Designing a minibinder against a Caulobacter mRNA interferase

The target is an mRNA interferase from Caulobacter sp. BK020, or possibly one domain of it. Its site combines hydrophobic side chains with polar and charged ones, spread across helices, strands and loops. All structures and binding effects described here are computed, not measured.

Target sequence: MVTGGDVARGEVWLANFDPTIGREIQKTRPCVIVSPNELNTTVRTLLVVPMTTKGWVTSFRVPVVFNGKDGLLVPDQMRSIDRRRLRKKLGALAADELETLLGVVRTIFET

Starting design: SKLVELYAETAEKARKMLKERGFSAREISIFLKYMYYQYLIFLRRSTKDPKEREKRLRELLEDFEDDLKRYIEKKASQ

In silico complex, binder last:
Amino acid sequence: MVTGGDVARGEVWLANFDPTIGREIQKTRPCVIVSPNELNTTVRTLLVVPMTTKGWVTSFRVPVVFNGKDGLLVPDQMRSIDRRRLRKKLGALAADELETLLGVVRTIFET
Amino acid sequence: SKLVELYAETAEKARKMLKERGFSAREISIFLKYMYYQYLIFLRRSTKDPKEREKRLRELLEDFEDDLKRYIEKKASQ
């Protein structure tokens, strides 16, 4: 559980996306923090974009290479999660990858 | 629709409260965009059951009110 620590926009974290009701297997996936830093130190919930190794590449999804492996950012599945669902920081996107991702998010959600 | 009205009322209340407490237009926009993105995520993922949709929306709006208090409290502590 991440407590008291700050998260930053563009960081890649391993997070638990399953409900907390105590059911069987929890799905844990990498995700990119996309909420603005002005809120990341204050609000309980974060906006994150999941990363997957599988899925269809579309015009609104962003291929990346992260930690030497091919991945796919899925902004159309952007989620809000409680910061306590973050498990482990895996790194951060390069600045150009982050800017590309944020551009797609704006296109999908703000028009 | 009922969902849009509930969201809009909450968003306008938040805007007013932030303005009254001296937040800049940029600071207000940051929080309102955060609310809006979460609302759009809700719309994409919500169930088709009208009663359950409204219940889930009201829970989301309560979360916004809690986050709003935290946002205001942080500014006051600076």
């Amino acid at each position: 559980m991440v407590t008291g620590g700050d998260v930053a926009r563009g960081e890649v974290w391993l997070a638990n996306f399953d409900p907390t009701i105590g059911r069987e297997i929890q799905k844990t996936r990498p995700c990119v923090i996309v909420s603005p830093n002005e809120l990341n130190t204050t609000v309980r919930t974060l906006l994150v974009v999941p990363m997957t190794t599988k899925g269809w590449v579309t015009s609104f999804r962003v291929p990346v290479v992260f930690n030497g492996k091919d991945g796919l950012l899925v902004p159309d599945q952007m989620r809000s999660i409680d910061r306590r669902r973050l498990r482990k920081k895996l790194g951060a996107l390069a600045a150009d990858e982050l800017e590309t991702l944020l551009g797609v998010v704006r296109t999908i959600f703000e028009t | 629709s009922k969902l849009v009205e509930l969201y809009a009322e909450t968003a306008e209340k938040a805007r007013k409260m932030l303005k009254e407490r001296g937040f800049s237009a940029r600071e207000i926009s940051i929080f309102l965009k955060y609310m809006y993105y979460q609302y759009l995520i809700f719309l994409r993922r919500s169930t088709k059951d009208p009663k359950e949709r409204e219940k889930r929306l009201r829970e989301l709006l309560e979360d916004f009110e809690d986050d709003l208090k935290r946002y205001i409290e942080k500014k006051a502590s600076q």

The 78-residue binder places helix 2 along target L39, L47, M78 and F109, and helix 3 beside target T41 to R44. Each step makes one substitution in the binder's running best.

1. With L to M at position 40, the predicted interaction suffers badly. This helix 2 leucine rests against target F109, whereas the variant has no reliable placement on the target. Flexible methionine may fit the ring less well than branched leucine. L40 stays.

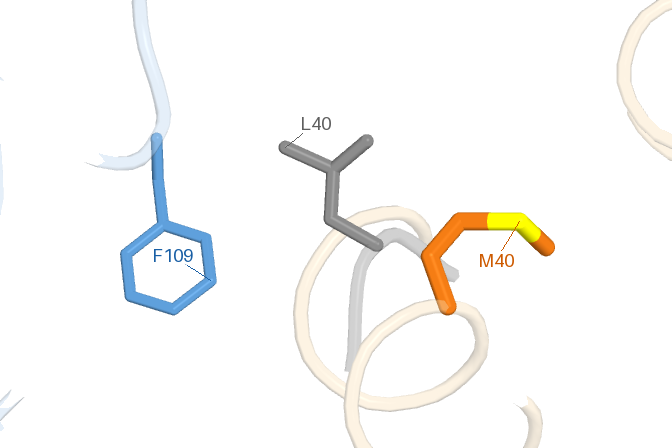
L to M at position 40, overlaid on the earlier pose near target F109, with the old side chain gray, the new one orange and target residues blue. Each close-up shows one of several predicted models, with close polar atoms joined by dashes; the discussion ignores those that don't recur across predictions.

2. Here K to L at position 33 is examined, and predicted binding is diminished. The lysine, on helix 2, has no consistent target contact, yet the variant cannot be positioned with confidence. The contacts do not explain the loss, and K33 is kept.

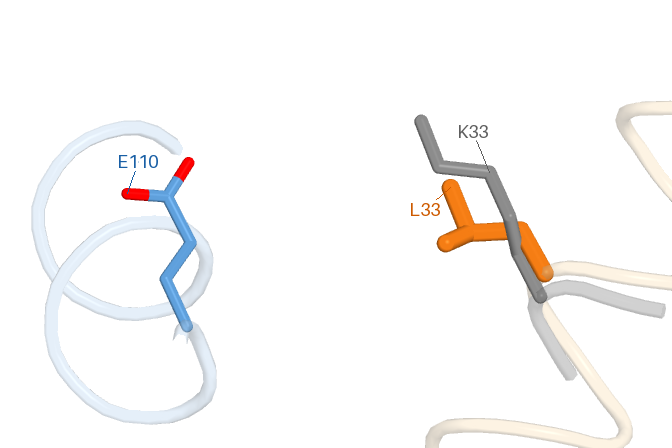
K to L at position 33, with target E110.

3. For R to K at position 70, binding probably persists about unchanged. Both side chains reach from helix 3 to target T42 and lie near the like charge of target R44. Lysine gives up packing against R44, and binder Q38 stops packing against target S80, apparently at little cost. R70 remains.

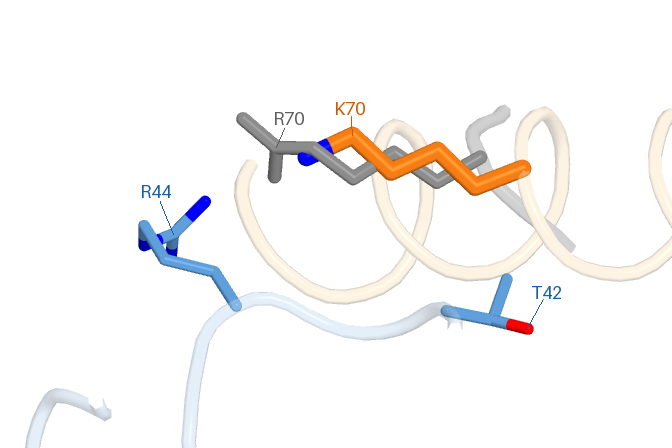
R to K at position 70, with target T42 and R44.

4. Against the running best, D to E at position 67 is predicted to make a better binder. Either acid, on helix 3, packs against target V43 and hydrogen-bonds to the backbone of target R44. Elsewhere, binder R44 gains a hydrogen bond to the backbone of target D76, while binder Y34 and Q38 lose packing against target T45 and S80, respectively. The longer side chain may let the helices settle more comfortably. E67 is carried forward.

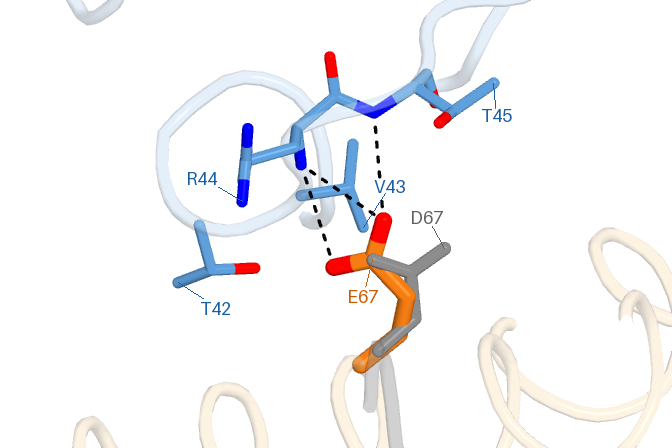
D to E at position 67, with target T42, V43, R44 and T45.

5. With Y to W at position 71, the modelled interaction suffers greatly. The helix 3 tyrosine lies against target L39, and tryptophan leaves the binding arrangement uncertain. Its larger ring may not fit there. Y71 stays.

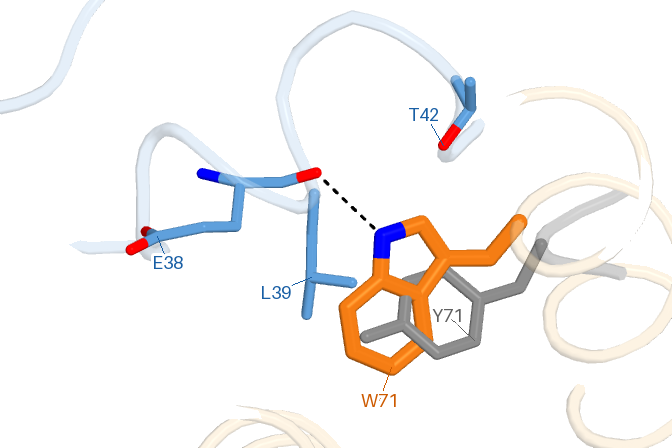
Y to W at position 71, with target E38, L39 and T42.

6. Next is I to V at position 41, which sharply diminishes predicted binding. Isoleucine on helix 2 nestles against target M78 and R79, but no dependable complex emerges with valine. Being one carbon shorter, it may leave this spot underfilled. I41 is retained.

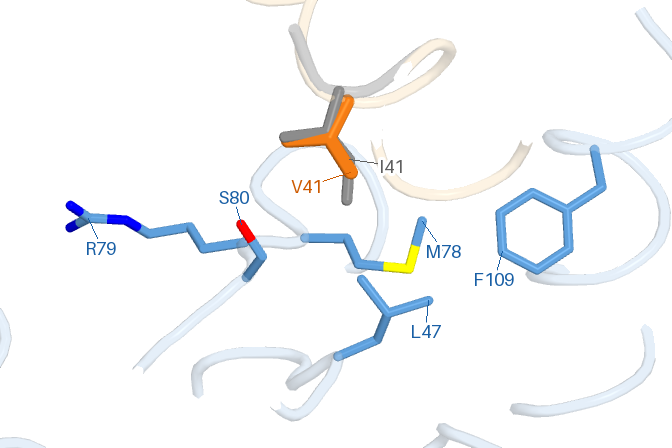
I to V at position 41, with target L47, M78, R79, S80 and F109.

7. For K to R at position 33, binding probably deteriorates a great deal. In the running best, K33 now forms a salt bridge with target E110, and arginine forms one too. The contacts do not account for the drop, but positive charge alone appears insufficient. Lysine stays.

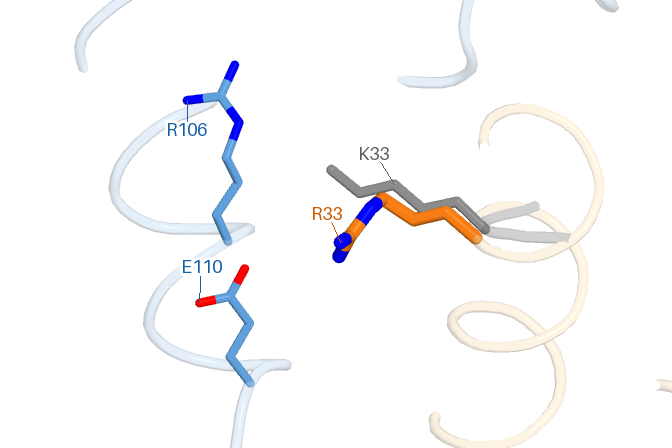
K to R at position 33, with target R106 and E110.

8. Changing K to E at position 74 is predicted to leave a far poorer binder. This helix 3 lysine hydrogen-bonds to target T41 and packs against T42, while the variant finds no convincing position. The new negative charge may be repelled by nearby target E38. K74 remains.

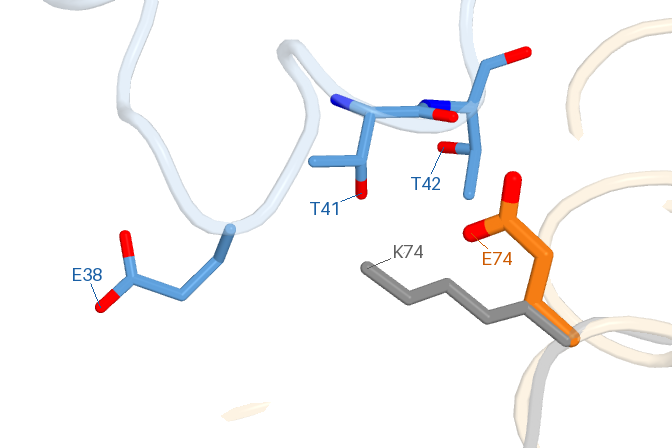
K to E at position 74, overlaid on the earlier pose, with target E38, T41 and T42.

9. With S to K at position 29, the computed interaction benefits. Neither residue at this helix 2 position touches the target consistently. Binder E67 adds packing against target R44, binder Q38 trades its hydrogen bond to target S80 for packing, and binder K74 loses its bond to target T41. The benefit seems indirect, perhaps because lysine favors a helix more than serine does. K29 joins the running best.

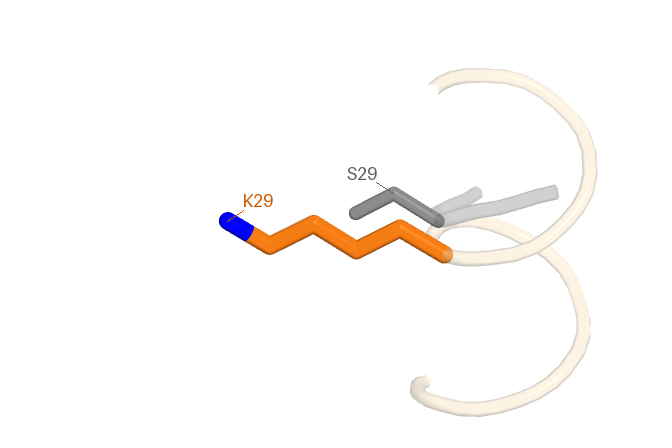
S to K at position 29, with no target residue near enough to draw.

10. The reversal, E to D at position 67, diminishes predicted binding. Glutamate now packs against target V43 and R44 and hydrogen-bonds to the backbones of R44 and T45. Aspartate keeps only the V43 packing and the R44 bond. Binder Q38 and K74 recover their hydrogen bonds and binder D63 gains a salt bridge with target R44, but these do not compensate. Glutamate's reach seems to matter, and E67 stays.

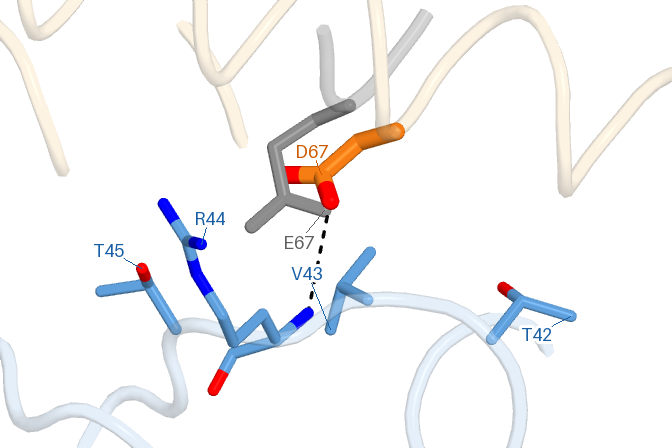
E to D at position 67, with target T42, V43, R44 and T45.

11. For E to R at position 67, binding probably deteriorates severely, and the model cannot settle on a placement. Arginine is ill suited to replace a carboxylate that likely accepts hydrogen bonds from the target backbone, and it brings positive charge toward target R44. E67 is kept.

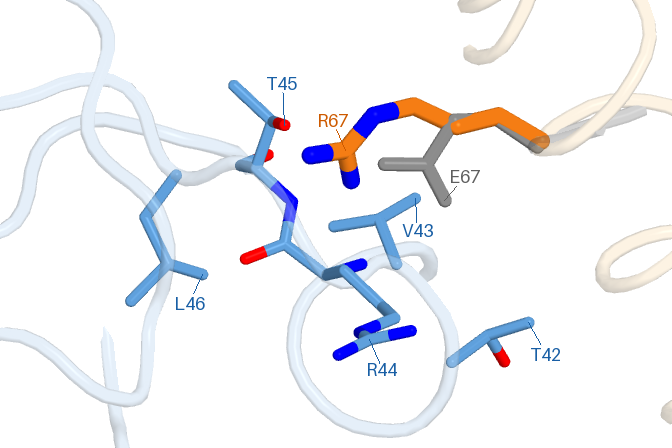
E to R at position 67, overlaid on the earlier pose, with target T42, V43, R44, T45 and L46.

12. Substituting F to L at position 64 is predicted to give a better binder. This helix 3 position makes no lasting target contact with either side chain. Binder Q38 switches from packing against target S80 to hydrogen-bonding with it, and binder Y37 loses contact with target V105. The smaller leucine may adjust how the binder's helices sit together. L64 is carried forward.

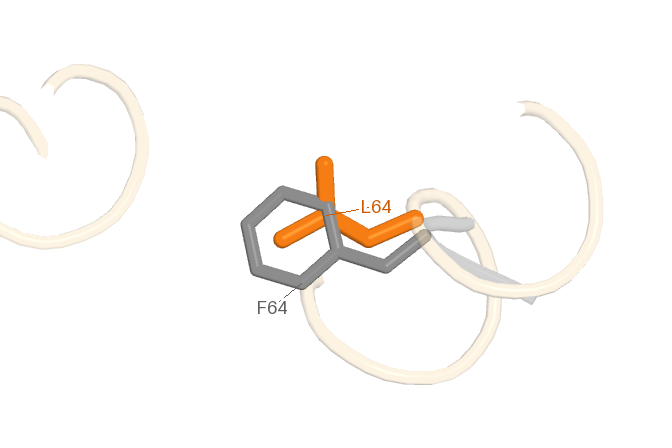
F to L at position 64, with no target residue near enough to draw.

13. With I to Q at position 41, the predicted interaction suffers heavily. Isoleucine's packing against target M78 and R79 gives way to an unresolved binding arrangement. Taken with the valine result, this suggests a need for both hydrophobicity and sufficient bulk. I41 stays.

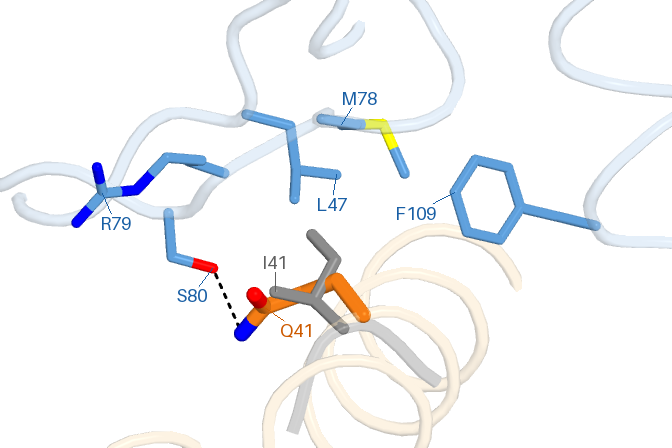
I to Q at position 41, with target L47, M78, R79, S80 and F109.

14. Here K to Q at position 74 is examined, and predicted binding is essentially unaffected. Lysine by now only grazes target T41 and T42. Glutamine hydrogen-bonds to both and packs against T42, and binder Y37 regains target V105, all without clear benefit. Positive charge seems dispensable here, though K74 remains.

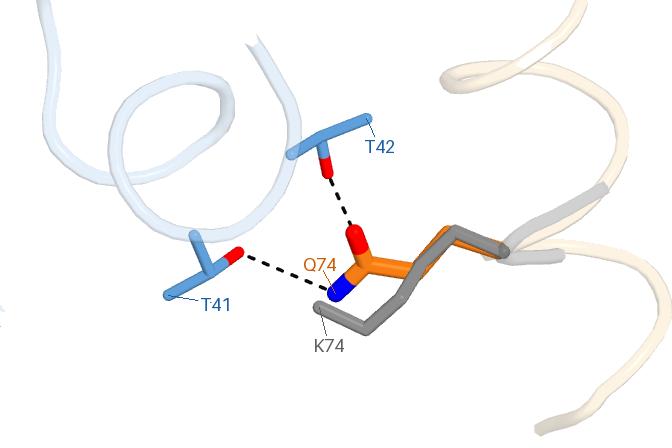
K to Q at position 74, with target T41 and T42.

15. For R to M at position 70, binding probably deteriorates. Arginine packs against target R44, whereas methionine only brushes T42 and R44, although binder Y37 again reaches target V105. Since lysine was tolerated, a long, positively charged side chain seems to suit this position despite the neighboring like charge. R70 is retained.

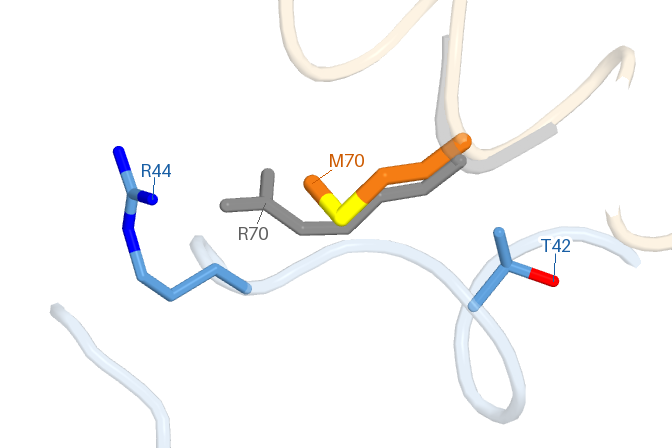
R to M at position 70, with target T42 and R44.

16. Against the running best, K to Y at position 33 is predicted to leave a much poorer binder. Tyrosine loses the salt bridge with target E110 and makes no stable contact of its own. Binder Y37 also loses its hydrogen bond and packing with E110, while gaining target V105. Given the leucine and arginine results, lysine's slim shape may matter along with its charge. K33 stays.

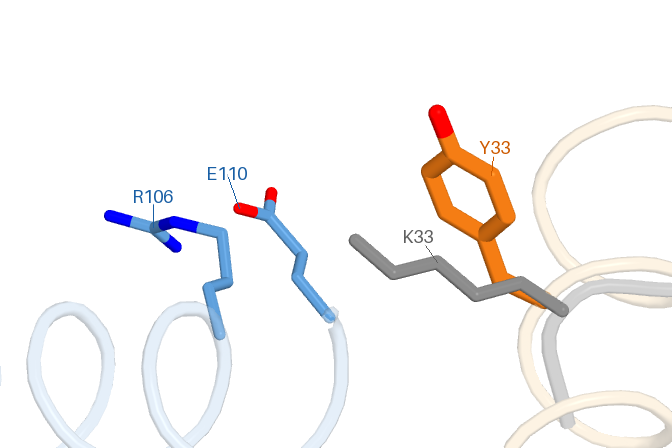
K to Y at position 33, with target R106 and E110.

The best design overall carries S to K at position 29, F to L at position 64 and D to E at position 67. It is predicted to bind far better than the starting design, with a confidently modelled interface.

Final design: SKLVELYAETAEKARKMLKERGFSAREIKIFLKYMYYQYLIFLRRSTKDPKEREKRLRELLEDLEDELKRYIEKKASQ

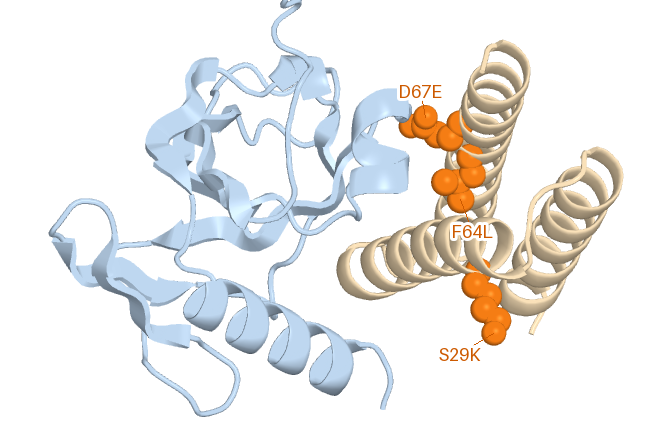
The final complex, with the target pale blue, the binder pale orange and the side chains that differ from the start as orange spheres.

The predictions favor a closely fitted hydrophobic center: binder L40 against target F109, I41 against M78 and R79, and Y71 against L39. Even similar replacements at these positions fare much worse. Binder Y34 and Y37, never substituted, pack against target L47 and its neighbors and hydrogen-bond to the T45 backbone and E110, respectively.

Around that center, they favor glutamate at binder position 67 to reach the backbone of target R44 and T45, lysine at 33 facing target E110, arginine or lysine at 70, and lysine or glutamine at 74. Away from direct contact, they prefer lysine at 29 and leucine at 64. They argue against aspartate and especially arginine at 67, glutamate at 74, methionine at 70, and leucine, arginine or tyrosine at 33.